Designing an antibody against SWC7

A histidine on a helix of SWR1-complex protein 7 (SWC7), from Kluyveromyces lactis, is where both chains of this antibody Fv meet their target. Every structure and binding outcome here is computed rather than measured.

The target sequence is: MSTQNDSIALLLLQITLYHQQELAHADSSLSLDELLVEPIVDNTVVEKFTSHSMVQIYAPELAPLNIRSIKGLISDLFTNTNIQEPKNLITLANHYYSERLNYLQEEKIPELIQQMKDEYRKLAE

The starting design is: VH: EVQLVESGGGLVQPGGSLRLSCAASGFTFSSYSMNWVRQAPGKGLEWVSYISSSGDYIYYADSVKGRFTISRDNAKNSLSLQMNSLRDEDTAVYYCARDRTYTSGWLYTYYGMDVWGQGTTVTVSS VL: DIQMTQSPSSVSASVGDRVTITCRASQGIRSWLAWYQQKPGKAPKFLIYKASSLQSGVPSRFSGSGSGTDFTLTISSLQPEDFATYYCQQANSFPYTFGGGTKVEIK

Computed backbone of the complex, before any changes:
Amino acid sequence: MSTQNDSIALLLLQITLYHQQELAHADSSLSLDELLVEPIVDNTVVEKFTSHSMVQIYAPELAPLNIRSIKGLISDLFTNTNIQEPKNLITLANHYYSERLNYLQEEKIPELIQQMKDEYRKLAE
Amino acid sequence: EVQLVESGGGLVQPGGSLRLSCAASGFTFSSYSMNWVRQAPGKGLEWVSYISSSGDYIYYADSVKGRFTISRDNAKNSLSLQMNSLRDEDTAVYYCARDRTYTSGWLYTYYGMDVWGQGTTVTVSS
Amino acid sequence: DIQMTQSPSSVSASVGDRVTITCRASQGIRSWLAWYQQKPGKAPKFLIYKASSLQSGVPSRFSGSGSGTDFTLTISSLQPEDFATYYCQQANSFPYTFGGGTKVEIK
């Protein structure tokens, strides 16, 4: 899975998780603990995800997806993500955050540091 | 310094309209949810409305639902309250207030309202 | 909606007195309760969040306790600047609701 896919997965999980917290805060009959395992996915989640600049720029094929397809993506994250902890929105988000953080530390930051060193050498010449 | 400054209050007849504004400075306005809270003369505090930092989540007290509209413009650091079909019981000082949340991991908690403006007075009278 | 019942509605006290104000929620609100101080003609001032945590800059003579439905604000030694009206507010769910207020005044 590419690093773009991990970032898009994390975005969808963050939007979905934030939505559950708002729903539970607005309706005391909803249990956040239950929503973390079986989230409510409605048009708010769909619109926030498909209109997000990361989706528009890095995954434009996802922008026209409907609610059924977005529910499918979330179900796939629960089914296909291989983690040791019991699966919920938080443990899945932690997984994709860690994958993204590892990429930045091991590959991207060293690449940017080298680019900066090259830029400074050119200016000194 | 962190500041909230309300404006737009005044005298209006029943059934009239007013638009309140709240100018924010000294903090990253787009990172905070905001509230309107009112206080009738000699009475306690009453929450009126809430808007999330992005504007995607909006809630109203039942007493104002359908008549008041909260909005924000994050580019201009401003919060607004459009008040329509005003009634005598809407007479109050209206405060804008910054909602304080705490985030631990992916979860957040509402703490209350940590910064308040000075208030603007709305009087609804025949 | 969660009703917040504050008591007493007023208390007369002298400088140096210990003052206790109670707030009762009509249903459980965990520890998601705030306390505010308001002086005449001024906006409310945020004192305590999460029932017992002091906001930065609030004197240590103020303390809060409780969880669930019963909460207490205590001023351990009343100072002249503490004569004001105090409000509790639940942040557990919308609509946010306030107690009716407690006026602390000079005996």

Numbering runs sequentially along each chain. Antibody residues are marked heavy-chain or light-chain, and unmarked residues belong to the target. Initially, CDR-L3 surrounds that histidine, His25, while CDR-H3 lies across Tyr18, Gln21 and Glu22, and CDR-H2 reaches Lys48. Each variant is built on the best design so far, the incumbent.

Would heavy-chain Y50R+Y102S+Y108H be worth keeping? The first tyrosine grazes Glu22, the second has no lasting contact, and the third rests against Tyr18 and Gln21 and hydrogen-bonds to Glu22. Not especially; predicted binding barely changes. The arginine forms a salt bridge with Glu22, while the histidine loses the bond to that glutamate and the packing on Gln21. Gains and losses may cancel.

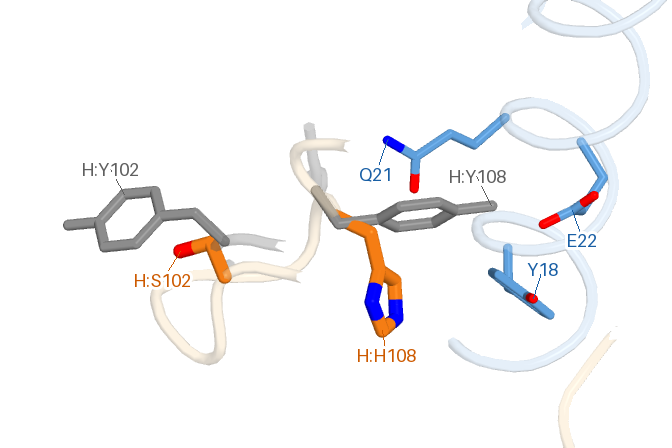
Heavy-chain Y108H and Y102S are shown with Tyr18, Gln21 and Glu22, with old side chains gray, new ones orange and target residues blue. The close-ups each come from a single predicted structure, whose polar contacts are dashed; a bond that most other predictions lack is treated as absent in the text.

Would heavy-chain Y108H+Y110W with light-chain S93R disrupt binding? Heavy-chain Tyr110, like heavy-chain Tyr108, hydrogen-bonds to Glu22, and it also leans on His25, which the serine only brushes. No, modelled binding looks undisturbed, and the incumbent stays. The tryptophan spreads over Gln21, Glu22 and His25, and the arginine reaches Ser28. Both old bonds to Glu22 disappear, perhaps offset by broader packing and a new bond from heavy-chain Tyr50.

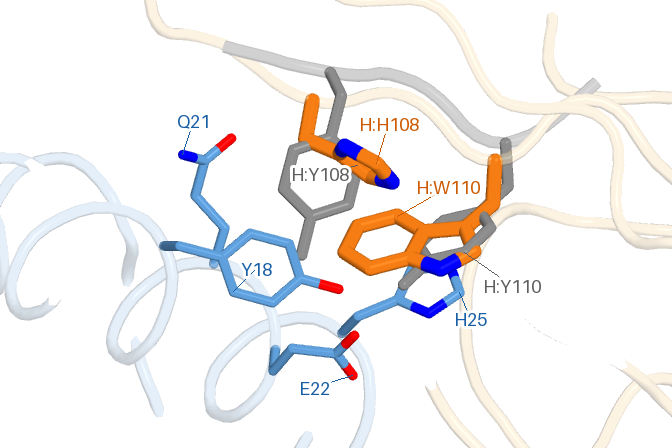
Heavy-chain Y108H and Y110W are shown with Tyr18, Gln21, Glu22 and His25.

Does heavy-chain R100S+Y102S+T103V+Y108H improve, impair or maintain binding? Of these CDR-H3 residues, only the last steadily touches the target, at Tyr18, Gln21 and Glu22. It impairs predicted binding and is dropped. The histidine again lacks the Glu22 bond, and light-chain Ala91 and light-chain Tyr96 lose contacts with His25. The other new residues make no steady contact, so an indirect effect on loop shape is possible, but no single substitution can be blamed.

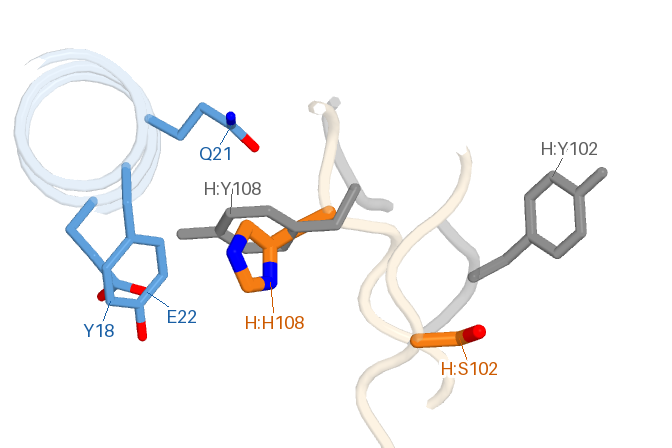
Heavy-chain Y108H and Y102S are shown with Tyr18, Gln21 and Glu22.

In which direction do just heavy-chain Y108H and light-chain S93R push binding? They replace the tyrosine spanning Tyr18, Gln21 and Glu22 and the serine beside His25. Nowhere; the prediction stays about level, and the starting design remains. This time the histidine hydrogen-bonds to Gln21 and Glu22, while the arginine bonds to the Ala24 backbone and touches Ser28. The smaller polar ring can apparently stand in for tyrosine, though the added contacts bring no clear benefit.

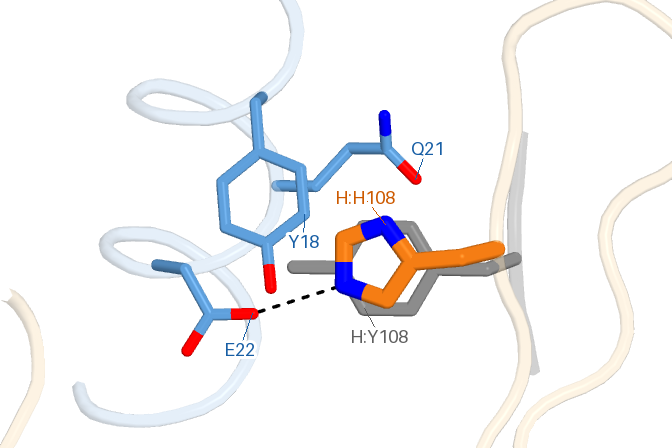
Heavy-chain Y108H is shown with Tyr18, Gln21 and Glu22.

Which way would you expect heavy-chain S54D+Y108H with light-chain F94Y to shift affinity? The serine, in CDR-H2, has no steady partner, the tyrosine bonds to Glu22, and the phenylalanine covers His25 and Ala26. Upward; predicted affinity rises, and this variant becomes the incumbent. The aspartate forms a salt bridge with Lys48. The new light-chain tyrosine preserves the ring's packing and adds a hydrogen bond to Glu22, which the histidine gives up. Both additions plausibly help, although their contributions cannot be separated.

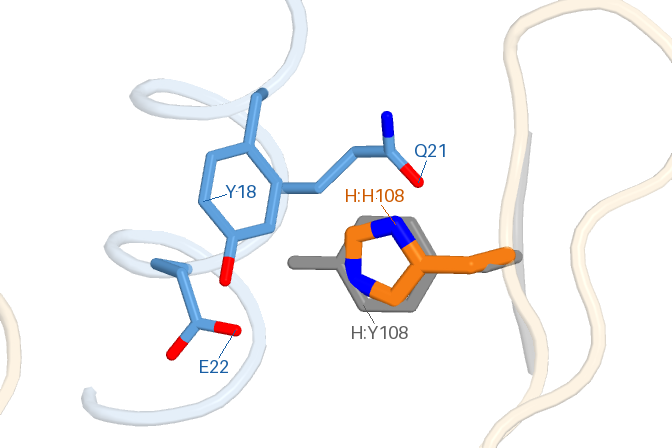
Heavy-chain Y108H is shown beside Tyr18, Gln21 and Glu22.

Does heavy-chain Y110W give better affinity than the new incumbent has? The tyrosine bonds to Glu22 and lies against His25. No, computed affinity is about equal, so tyrosine stays. The larger ring covers Gln21, Glu22 and His25, but Glu22 loses its bonds to this position and light-chain Tyr94, gaining one from heavy-chain Tyr50. Extra bulk seems merely to redistribute the contacts.

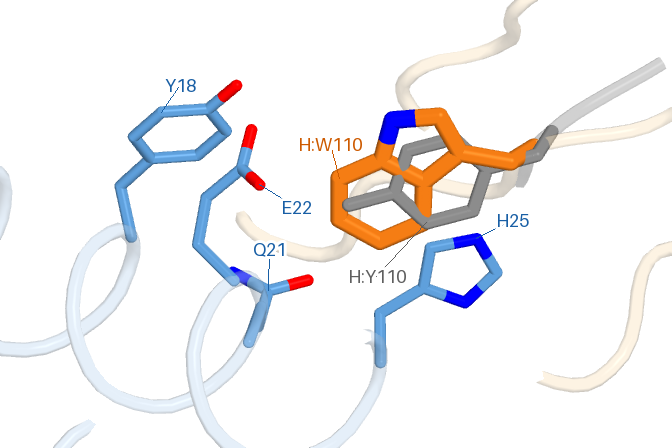
Heavy-chain Y110W is shown with Tyr18, Gln21, Glu22 and His25.

If heavy-chain H108Q and light-chain S93R were adopted, would they be worth keeping? The histidine touches Tyr18 and has a backbone hydrogen bond with Gln21, while the serine skims His25. Not especially; predicted binding hardly moves, and the incumbent stands. Glutamine reproduces the histidine's contacts, suggesting that they need no ring. The arginine again reaches Ala24 and Ser28, while some packing on Gln21 and His25 slips elsewhere.

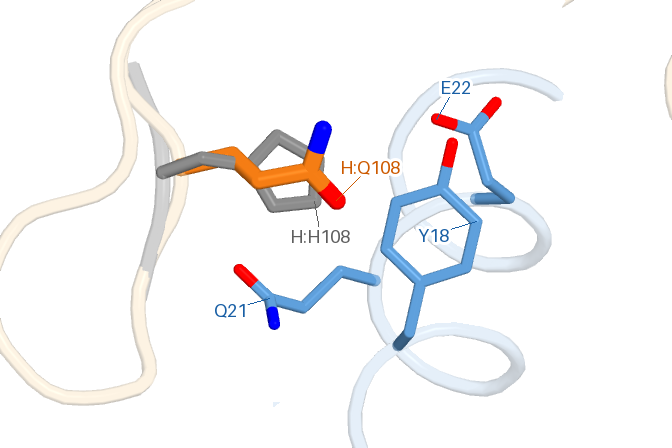
Heavy-chain H108Q is shown with Tyr18, Gln21 and Glu22.

Would heavy-chain S52N disrupt binding? This CDR-H2 serine scarcely reaches Tyr18. No, binding looks undisturbed in the model, and the incumbent is unchanged. Asparagine makes the same glancing contact, so the position appears to accept either small polar side chain.

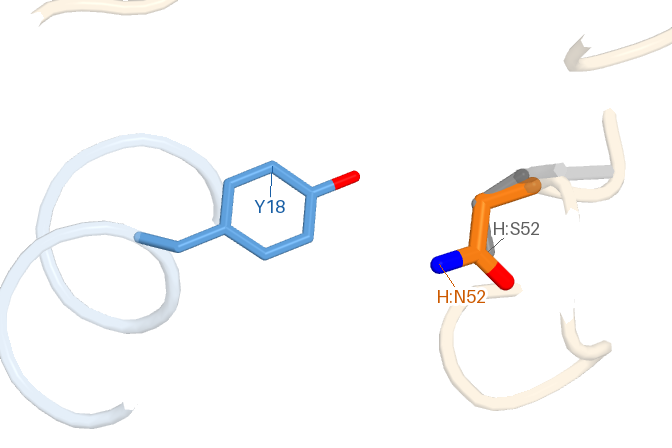
Heavy-chain S52N is shown with Tyr18.

Would you estimate that heavy-chain Y59T with light-chain N92H+Y94H improves, impairs or maintains binding? The heavy-chain tyrosine rests on Ala26, the asparagine has a backbone bond with His25, and the light-chain tyrosine touches Glu22, His25 and Ala26. It likely maintains binding, by the prediction, and is not carried forward. Threonine still meets Ala26, and the backbone bonds survive, as might be expected when only side chains change. Light-chain His94 trades the Glu22 bond for another to His25, possibly an even exchange.

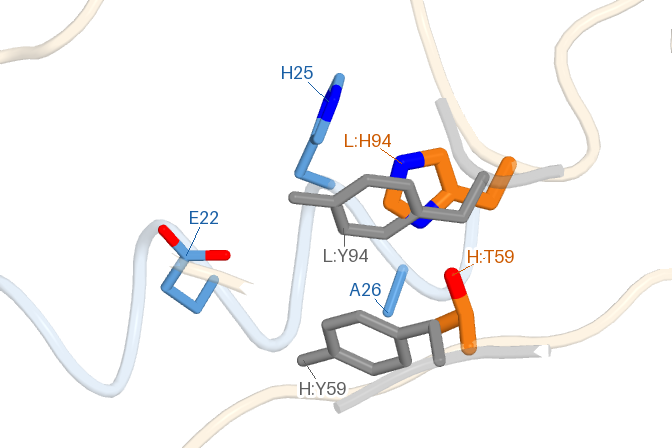
Light-chain Y94H and heavy-chain Y59T are shown with Glu22, His25 and Ala26.

In which direction does heavy-chain S104T+T109E with light-chain S93R push binding? Neither CDR-H3 residue has a lasting target contact, and the light-chain serine only grazes His25. Upward; predicted binding improves, making this the incumbent. The arginine bonds to the Ala24 backbone and lies against Ser28, and light-chain Ala91 regains its bond to His25, though heavy-chain Trp106 loses its backbone bond with Gln21. Earlier variants with this arginine were neutral, so the heavy-chain substitutions may matter. Neither engages the target, leaving the gain only partly explained.

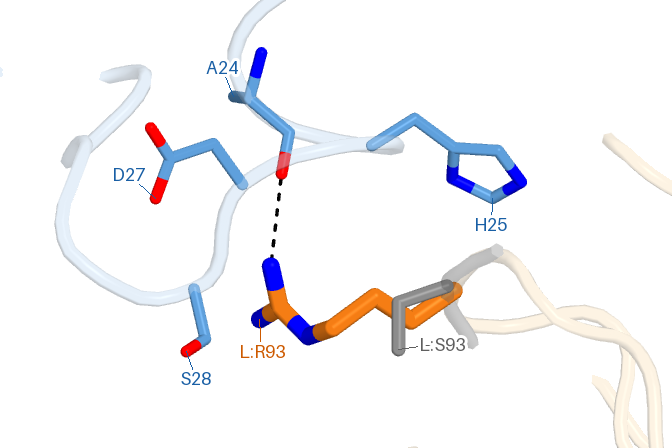
Light-chain S93R is shown with Ala24, His25, Asp27 and Ser28.

Which way does light-chain Y94K shift affinity? The tyrosine bonds to Glu22 and covers His25 and Ala26. Neither way; modelled affinity is essentially unchanged, and tyrosine stays. Lysine makes a salt bridge with Glu22 and a hydrogen bond to His25 but leaves Ala26, and light-chain Arg93 loses its bond to Ala24. Charge pairing may simply repay those losses.

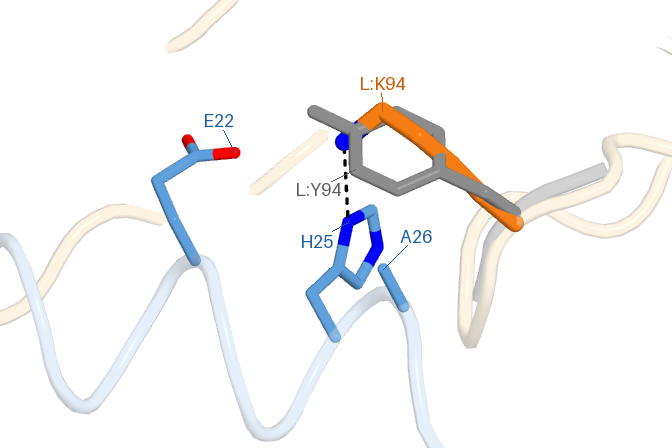
Light-chain Y94K is shown with Glu22, His25 and Ala26.

Does heavy-chain D56N give better affinity than the incumbent has? This CDR-H2 aspartate forms a salt bridge with Lys48. No, predicted affinity is about equal, and aspartate is retained. The neutral amide loses the bridge but still rests against the lysine. Heavy-chain Asp54 also pairs with Lys48, which may make a second negative charge dispensable.

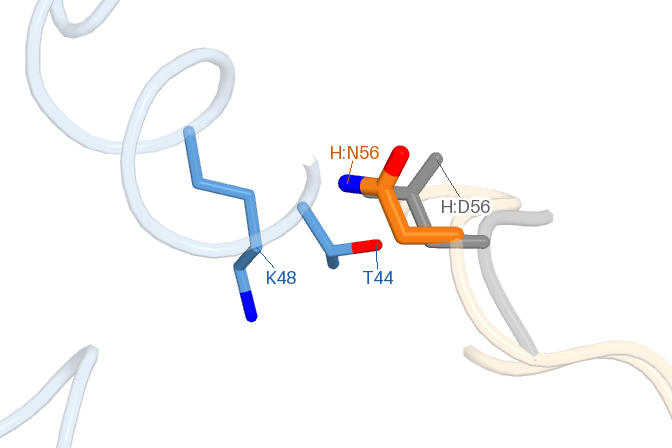
Heavy-chain D56N is shown with Thr44 and Lys48.

Would heavy-chain R100S be worth keeping by itself? The arginine sits in CDR-H3 without a steady target partner. Not especially; computed binding barely changes, and the incumbent holds. Serine makes no lasting contact either, suggesting that the long, charged side chain contributes little here.

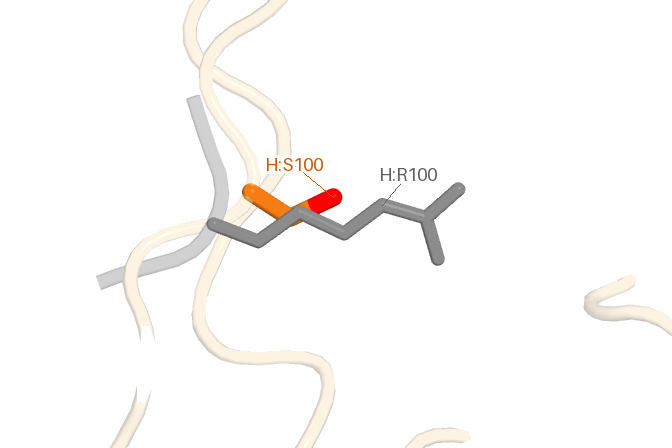
Heavy-chain R100S is shown with no target residue near enough to draw.

Would heavy-chain S52N+R100S+H108Q disrupt binding? The serine brushes Tyr18, the arginine has no steady contact, and the histidine meets Tyr18 and Gln21. No, it enhances predicted binding and becomes the incumbent. The new residues keep the same contacts, while heavy-chain Trp106 recovers its backbone bond with Gln21. That bond vanished in an earlier improvement, so it is an incomplete explanation. Each substitution has appeared in a neutral variant, and together they may subtly change how the loops settle.

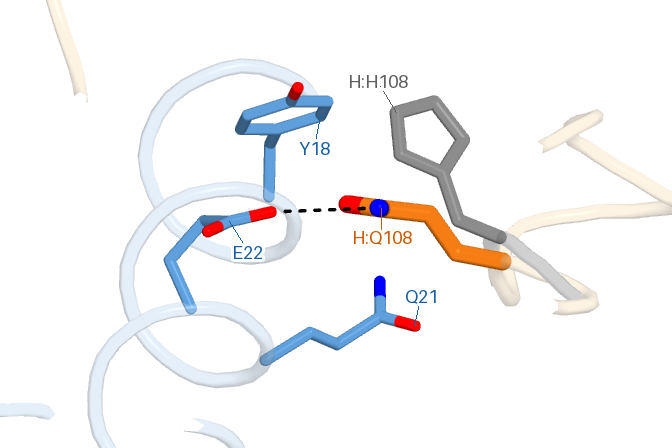
Heavy-chain H108Q is shown beside Tyr18, Gln21 and Glu22.

This variant is the best overall and is predicted to bind far better than the start, with a confidently modelled interface. It carries heavy-chain S52N+S54D+R100S+S104T+Y108Q+T109E and light-chain S93R+F94Y.

Its sequence is: VH: EVQLVESGGGLVQPGGSLRLSCAASGFTFSSYSMNWVRQAPGKGLEWVSYINSDGDYIYYADSVKGRFTISRDNAKNSLSLQMNSLRDEDTAVYYCARDSTYTTGWLQEYYGMDVWGQGTTVTVSS VL: DIQMTQSPSSVSASVGDRVTITCRASQGIRSWLAWYQQKPGKAPKFLIYKASSLQSGVPSRFSGSGSGTDFTLTISSLQPEDFATYYCQQANRYPYTFGGGTKVEIK

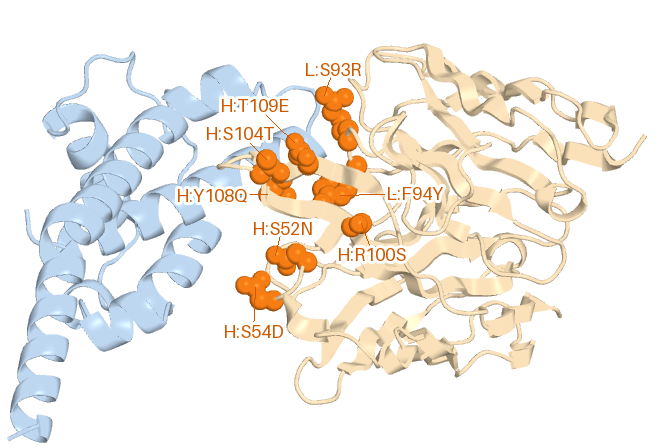
The final complex is shown with the target pale blue, the binder pale orange and side chains that differ from the start as orange spheres.

The predictions favor a binder that surrounds His25 with CDR-L3 backbone hydrogen bonds and aromatic rings from light-chain Tyr96 and heavy-chain Tyr110. Heavy-chain Trp106 sits against Leu10, Leu17, Ala93 and Tyr97, heavy-chain Leu107 meets Ile90, and heavy-chain Tyr57 covers Tyr18, His19, Glu22 and Thr44. These last three look like hydrophobic anchors, although no variant tests them.

Around that core, the predictions favor an acidic partner for Lys48, such as heavy-chain Asp54, and a side chain that both packs and hydrogen-bonds at light-chain position 94, such as tyrosine or lysine. Glutamine at heavy-chain position 108 and arginine at light-chain position 93 suit the site, but appear in improvements only in certain combinations. Extra bulk at heavy-chain position 110 and positive charge facing Glu22 bring no predicted gain in the variants tried. The combination to avoid is heavy-chain R100S+Y102S+T103V+Y108H, a reworking of CDR-H3 that comes with a looser modelled hold on His25.